Editing a minibinder against a DUF3105 protein from Myxococcia

The target is a DUF3105 domain-containing protein from Myxococcia, and the sequence used here may be a single domain of it. The site is mostly loops, including a stretch rich in proline and methionine, beside a helical segment bearing charged side chains. Every structure and binding outcome below comes from computation, and nothing has been measured.

Target sequence: MRWLVLVLAACGDSIGPRELHYDLGTCGVVDILDEEFGEHVPQATVIEWSTNPPASGPHFPLWAAWDRSYETLERGFWLHNAEHGAIILTYRCDEGCAPEIAQLEDVVRGFPVDPMCETPVKHRALVVNDPQLPDGVPFAAIAWGVTYAATCVDPVALAQFHRDFYARAPENFCADGAGLGGTPIE

Starting binder, 63 residues: VLPSRWRKYGFTKFKKLPFSPEKIEALKAWFREKIEYGREDDAEQARYRLRQLEERGYLLVPV

The predicted pose of the binder on its target:
């Protein structure tokens, strides 16, 4: 198995993040994980991932429409978005976090416009309520094979996470997803 | 030759995704950045895609 190419790439030129586990700002930690095969499973399936939040592995055949804020969206949908190169910004609000949700939506608005996307889609990004986030992790960012688990919203850290991991996934193209609710992030 | 990551995931069928000339130039610049900044398997994919844009004016996407 040559997936350890990450180690070989880290020995080359300066090409971005070199560590597999590191602090990003003061709010959170990045983990670059071993990628798991992205098998499509039926939507009724209860999926057990090796990490919480998940960043790769089995998921549903459909992905969600881009550039939307979702109060409800199952992990199996947005994990498929990640396989297409998305950044998924997640939150779990036990006591309400409307200001933090608005910050996350503003972070998406500030991402560079993706030249691969067609109007009205500008970014391959979602903001998602994820009630399954672990206790003590009210916020996370997901790219395929990578998690950022955080205790607060740090827009600078999230912009850097996007810089490092956006559009770096195996399927990696901008085709709009299924209408699964949510509110456009305009 | 397909990028190693696409072979690992077993992608064997592709379709062409064409773009306007203005978008092609933006995409070339974007892929050049991905080649220079990022992990090697992402850079390999970006080199493959940049070559397709330069030689043929479209991208291949897995189906």
């Amino acid at each position: 198995m040559r997936w350890l190419v990450l180690v070989l790439a880290a020995c080359g030129d300066s090409i971005g993040p070199r560590e597999l586990h590191y602090d990003l700002g003061t709010c959170g930690v990045v983990d670059i994980l071993d990628e798991e095969f992205g098998e499509h499973v039926p939507q009724a399936t209860v999926i057990e991932w090796s990490t919480n939040p998940p960043a790769s592995g089995p998921h549903f055949p459909l992905w969600a429409a881009w550039d939307r804020s979702y109060e409800t969206l199952e992990r199996g949908f947005w994990l498929h978005n990640a396989e297409h190169g998305a950044i998924i910004l997640t939150y779990r609000c036990d006591e309400g976090c409307a200001p933090e949700i608005a910050q996350l939506e503003d972070v998406v608005r500030g991402f560079p416009v993706d030249p691969m996307c067609e109007t009205p889609v500008k970014h391959r990004a979602l903001v998602v309520n994820d009630p399954q986030l672990p206790d003590g992790v009210p916020f996370a960012a997901i790219a395929w094979g990578v998690t950022y688990a955080a205790t607060c919203v740090d827009p600078v850290a999230l912009a850097q996470f996007h810089r490092d991991f956006y559009a770096r996934a195996p399927e990696n193209f901008c085709a709009d997803g299924a209408g699964l609710g949510g509110t456009p992030i305009e | 030759v397909l990028p190693s990551r696409w072979r690992k995931y077993g992608f064997t069928k592709f379709k062409k995704l064409p773009f306007s000339p203005e978008k092609i130039e933006a995409l070339k610049a974007w892929f050049r950045e991905k080649i220079e900044y990022g992990r090697e398997d992402d850079a390999e994919q970006a080199r493959y895609r940049l070559r397709q844009l330069e030689e043929r004016g479209y991208l291949l996407v897995p189906v």

In the starting model, the binder's helix 1 lies against target E35, W144 and P170. Helix 2 runs from target P115 and M116 toward R163 and D164, helix 3 meets target R168, A169 and N172, and strand 2 reaches target F173. Each design edits the parent sequence, meaning the best binder so far, and is compared with it. Edits always refer to binder positions.

Is L59I predicted to help or hurt? It helps. In binder strand 2, L59 only grazes target M116, whereas isoleucine packs against it. Binder R49 and P62 also gain contacts around target E171 and N172. Isoleucine branches close to the backbone and suits strands, so it may present a better hydrophobic surface to the methionine. L59I enters the parent sequence.

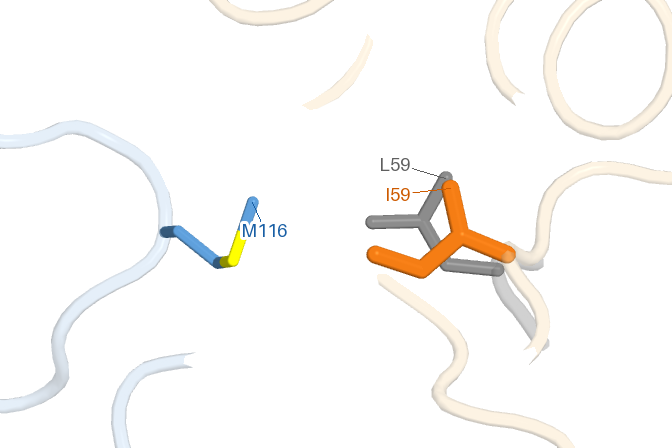
L59I beside target M116, with the old side chain in gray, the new one in orange and target residues in blue. Each close-up shows one of several predicted models, with close polar atoms joined by dashes; only those that persist from model to model count as bonds in the text.

True or false: the Y37D variant is predicted to bind less tightly than the parent sequence. True, and by a wide margin. Y37, in binder helix 2, packs against target G16, P17 and D164 and hydrogen-bonds to D164, while its backbone bonds to target R168. With aspartate, the binder has no reliable placement. Losing the ring and bringing a negative charge near D164 are plausible causes. Y37 stays.

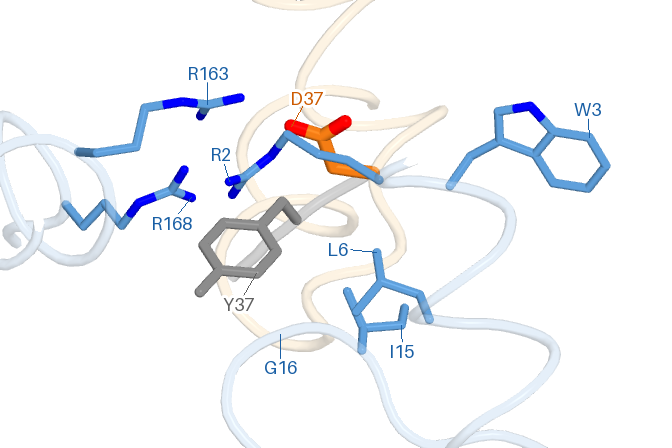
Y37D laid onto the earlier pose, with target residues including I15, G16, R163 and R168.

How does E33D rate in the prediction: helpful, harmful or neutral? Very harmful. E33, in binder helix 2, forms a salt bridge with target R163, and the variant cannot be docked with confidence. Aspartate keeps the charge but is one carbon shorter and less suited to a helix, so reach or helix stability may be at fault. The edit is dropped.

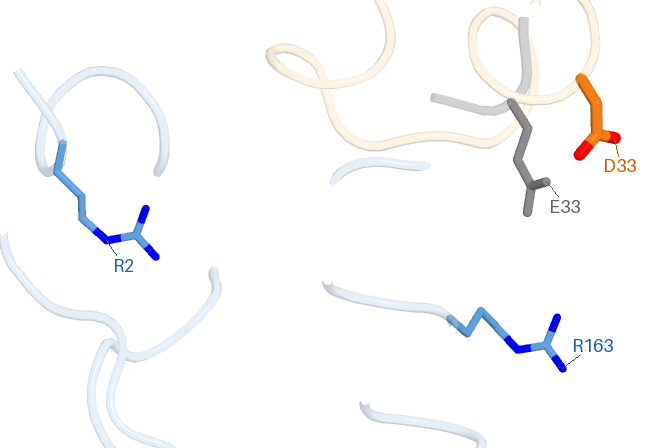
E33D with target R2 and R163.

Does G38W help or hurt predicted binding? It hurts badly. G38 sits in the binder loop after helix 2, brushing target I15, G16 and R168. With tryptophan, no convincing complex emerges. The largest side chain may not fit so near the target, or may distort the turn. The parent sequence keeps glycine.

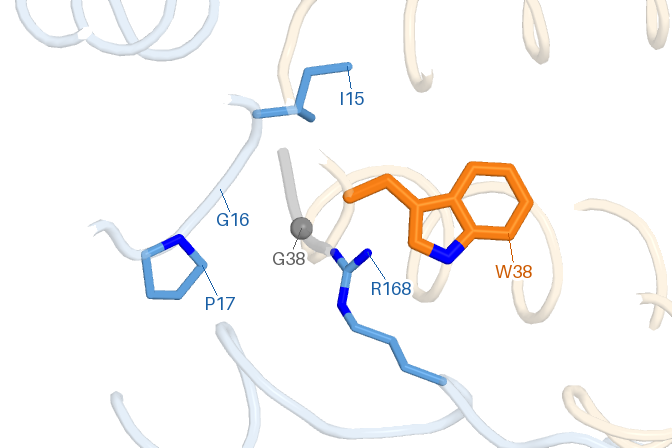
G38W laid onto the earlier pose, with target I15, G16, P17 and R168.

True or false: E36D weakens predicted binding. True, it weakens it greatly. E36, in binder helix 2, makes only glancing contact with target I15, yet the variant has no dependable pose. So faint a contact does not explain the loss, though aspartate's weaker preference for helices might contribute. E36 is retained.

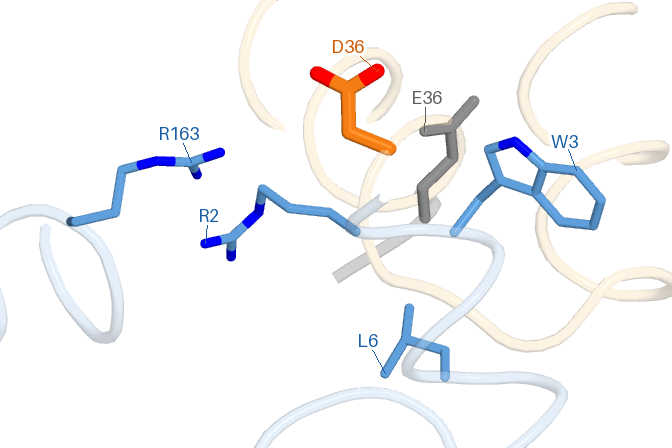
E36D laid onto the earlier pose, with target R2, W3, L6 and R163.

Is R5Y/L27I expected to be helpful, harmful or neutral? Harmful. In binder helix 1, R5 forms a salt bridge with target E35. Tyrosine replaces this with hydrogen bonds to target E35 and R168 and still packs on A169 and P170. In helix 2, isoleucine covers target P115 and M116 as L27 does, but binder W30 loses its packing on target D114. The missing charge pair or the altered hydrophobic fit could be responsible, and neither edit is kept.

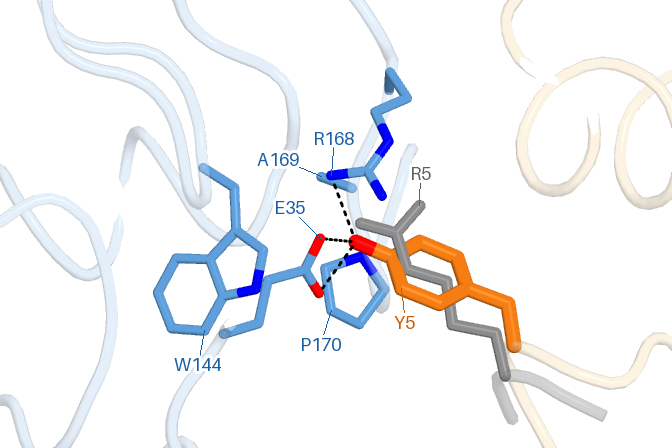
R5Y with target E35, W144, R168, A169 and P170.

Does the model suggest that Q45E helps or hurts? It helps. Q45, in binder helix 3, hydrogen-bonds to target N172 and to the backbone of A169 and P170. Glutamate, which can accept hydrogen bonds but not donate them, keeps only the N172 bond. The binder shifts: its K8 pairs with target E35 in place of R5, and its R5 and R39 come near the like-charged target R168. These mixed changes do not clearly explain the gain, which may belong to the new pose as a whole. Q45E joins L59I in the parent sequence.

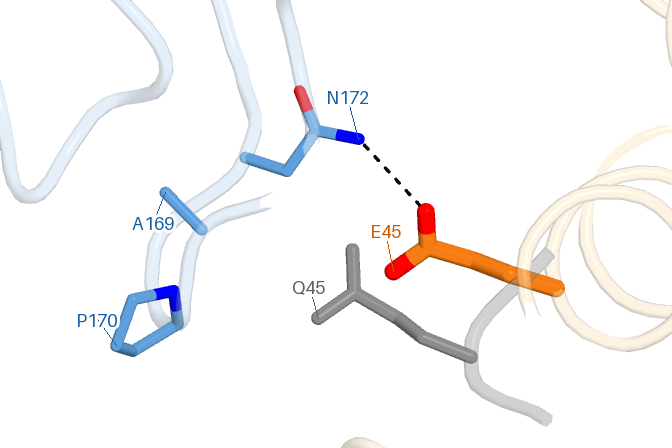
Q45E with target A169, P170 and N172.

True or false: the G38A variant is expected to bind less tightly than the parent sequence. False; predicted binding is roughly equal. In the shifted pose, neither glycine nor alanine at this loop position keeps steady contact with the target. Target E35 trades binder K8 for R5 as its partner. A methyl group appears tolerable where tryptophan was not, although the two are tested in different poses. With no gain, G38 remains.

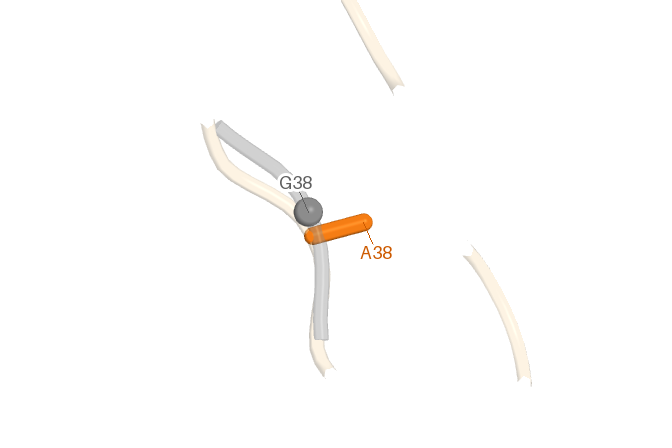
G38A, with the old binder laid onto the new pose and no target residue close enough to draw.

How does K8E/R39K rate for predicted binding: helpful, harmful or neutral? Strongly harmful. K8, in binder helix 1, has a salt bridge with target E35, while glutamate makes no lasting contact and could be repelled. In the binder loop, lysine keeps R39's positive charge near target R168 without its packing. Binder D41 also loses its salt bridge with R168. The charge reversal is a reasonable suspect, but the two edits cannot be separated. Both are discarded.

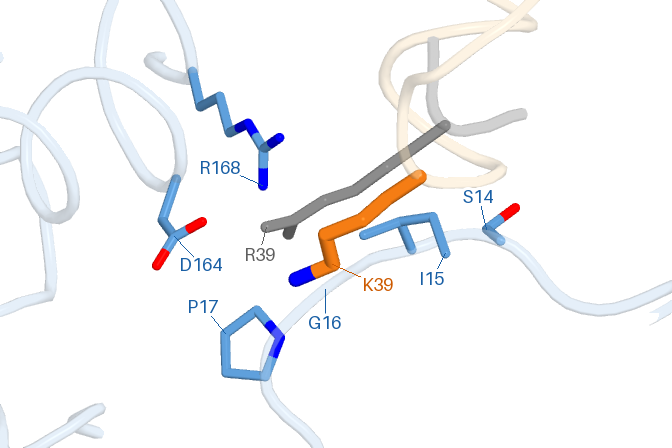
R39K with target residues including P17, D164 and R168.

Is L27M predicted to help or hurt? It hurts. Both side chains pack from binder helix 2 onto target P115 and M116, so the contacts alone do not explain the difference. Leucine's compact branched shape may fit this nonpolar patch better than the more flexible methionine. L27 stays.

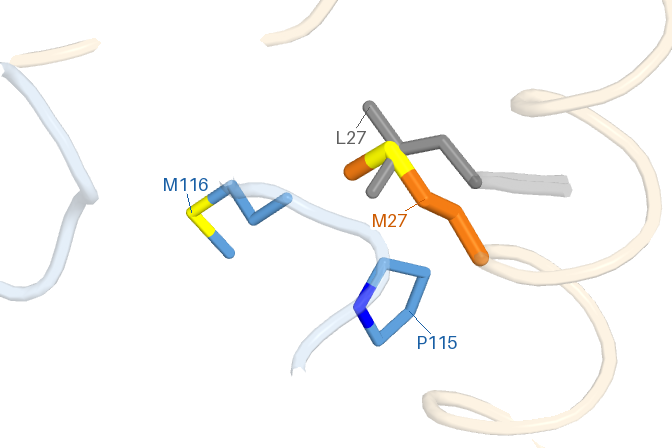
L27M with target P115 and M116.

True or false: D42Q/I59L loosens predicted binding. False; the variant is modelled to bind more tightly. D42, in binder helix 3, packs on target R168 and forms a salt bridge with it. Glutamine instead hydrogen-bonds to the backbone of target R163 and D164 and packs on D164, a role that suits a longer, neutral amide beside an acid. Position 59 returns to leucine and, like isoleucine in the parent's pose, only skims target M116. The binder shifts again, with its R5 taking target E35 back from K8 and its Y9 bonding to target W144. The new contacts point toward Q42, but the gain belongs to the pair. Both edits are carried forward.

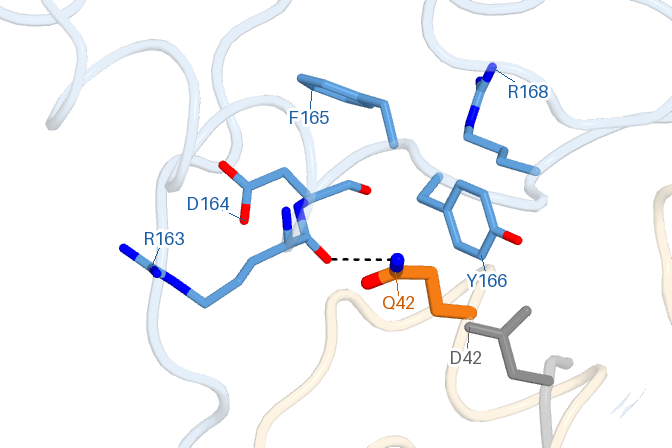
D42Q with target R163, D164, F165, Y166 and R168.

Is Y37R helpful, harmful or neutral in the model? Neutral. In the current pose, Y37 of binder helix 2 has no steady contact with the target, and neither does arginine. Y37D was tested when the ring lay against the target, so this position's importance seems to depend on the pose, and perhaps on the replacement's charge. The parent sequence is unchanged.

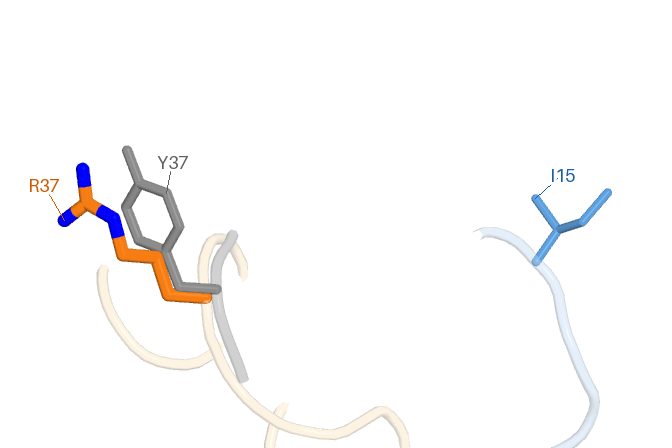
Y37R with target I15.

Does L27Y/E45D help or hurt predicted binding? It hurts severely. In the parent sequence, L27 of helix 2 packs on target P115 and M116, and E45 of helix 3 hydrogen-bonds to target N172. The variant finds no trustworthy pose. Tyrosine may be too bulky for the patch, and aspartate may fall short of N172. Either could be enough, and neither is adopted.

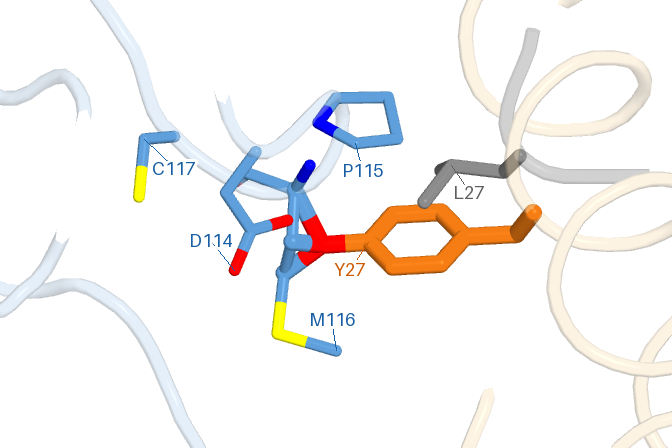
L27Y with target D114, P115, M116 and C117.

True or false: the R5V/L17F variant is computed to bind less tightly than the parent sequence. True, much less tightly. R5, in binder helix 1, forms a salt bridge with target E35 and packs on R168, whereas valine only packs on target P170. In strand 1, L17 grazes target M116 and F173, and phenylalanine merely grazes M116 and C174. Binder R49 and V63 lose their packing on target N172 and F173, respectively. The lost salt bridge may matter, as with R5Y, but both designs carry a second edit. This pair is set aside.

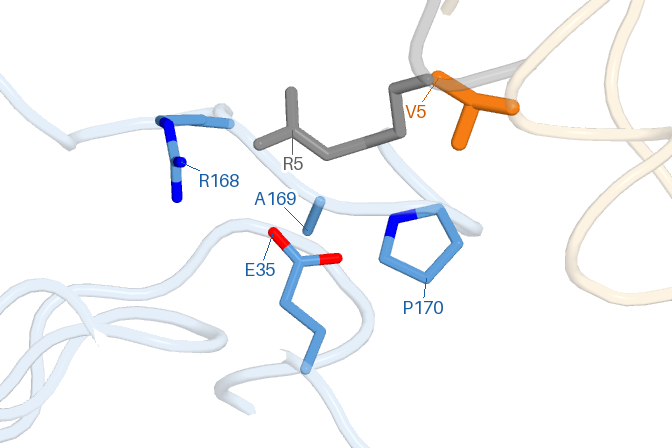
R5V with target E35, R168, A169 and P170.

How does F19L/D41E rate in the prediction: helpful, harmful or neutral? Harmful. F19, in a binder loop, packs on target M116, and the smaller leucine does not hold that contact. In helix 3, glutamate preserves D41's packing and salt bridge with target R168. Elsewhere, binder Q42 loses its bond to the target R163 backbone, and binder Y9 its bond to target W144. The missing ring is a plausible cause, though the longer acid could also disturb neighbouring Q42. Neither edit is kept.

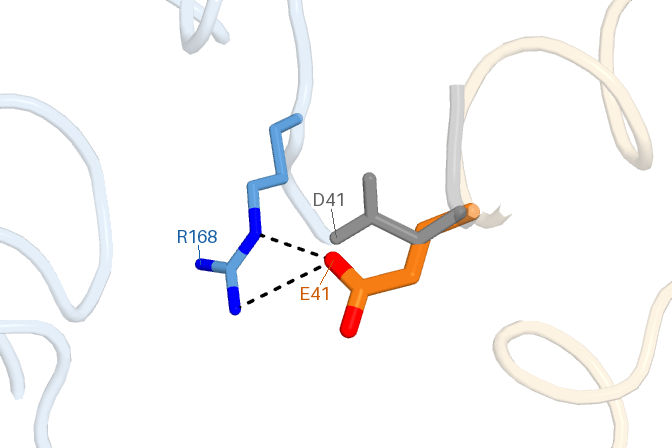
D41E with target R168.

Is F19Y expected to help or hurt? It hurts. Phenylalanine in this binder loop packs on target M116, while tyrosine only brushes target P115, M116 and E118. Binder K23 gains a salt bridge with E118, which does not appear to compensate. The hydroxyl may keep the ring from settling against the methionine. As with leucine, that packing is lost, and F19 stays.

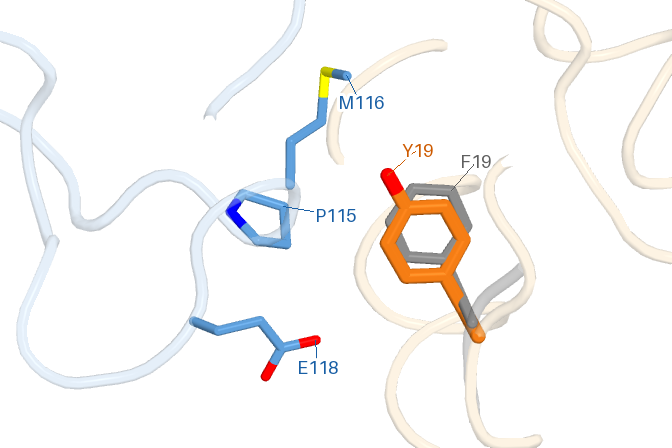
F19Y with target P115, M116 and E118.

True or false: L27Y/V61A lowers predicted affinity. True, and sharply. L27, in binder helix 2, covers target P115 and M116, and V61, in strand 2, packs on target F173. The variant cannot be placed with confidence. Both designs containing L27Y end this way, which casts suspicion on the tyrosine, but it is never tested alone, and alanine also offers F173 less hydrophobic surface. Both edits are dropped.

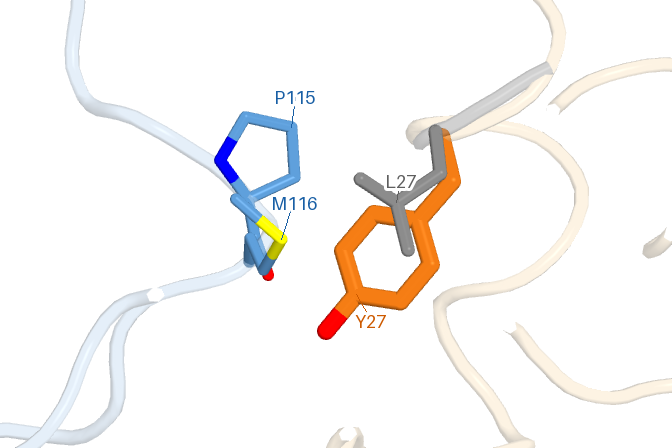
L27Y laid onto the earlier pose, with target P115 and M116.

The best design overall is the one produced by D42Q/I59L. Since position 59 is leucine again, it differs from the start only by D42Q/Q45E, both in helix 3. It is predicted to bind far better than the starting binder, and its interface is modelled with confidence.

Final binder: VLPSRWRKYGFTKFKKLPFSPEKIEALKAWFREKIEYGREDQAEEARYRLRQLEERGYLLVPV

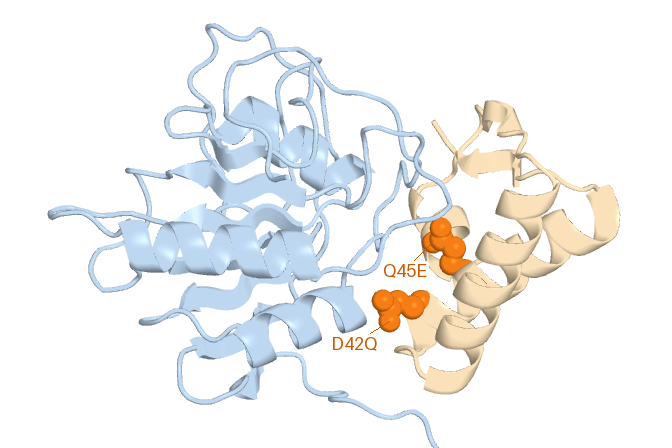
The whole final complex, with the target in pale blue, the binder in pale orange and the side chains that differ from the start as orange spheres.

The predictions favor a closely fitted hydrophobic cover for target P115 and M116. Binder L27 does better there than methionine, and F19 better than tyrosine. In the final model, binder A26 and W30 add packing on P115, and binder K23 bonds to the target backbone nearby. Binder V61 and V63 supply nonpolar surface for target F173, as Y9 and F11 do for target P170.

On the polar side, the predictions favor a neutral amide at binder position 42 for the backbone of target R163 and D164, and glutamate at 45 facing target N172, which binder R49 also contacts. The best model pairs an acid at binder 41 with target R168 and a positive side chain in helix 1, R5, with target E35, while binder Y9 hydrogen-bonds to target E35 and W144.

The predictions argue against aspartate at binder 33, 36 or 37 and tryptophan at 38, all tested in an earlier pose. On the less direct evidence of paired edits, they also disfavor tyrosine at 27, removing the charge at 5 and reversing it at 8. Even edits that conserve charge or hydrophobicity can be predicted to weaken binding here, so side-chain length and shape deserve as much attention as chemical class.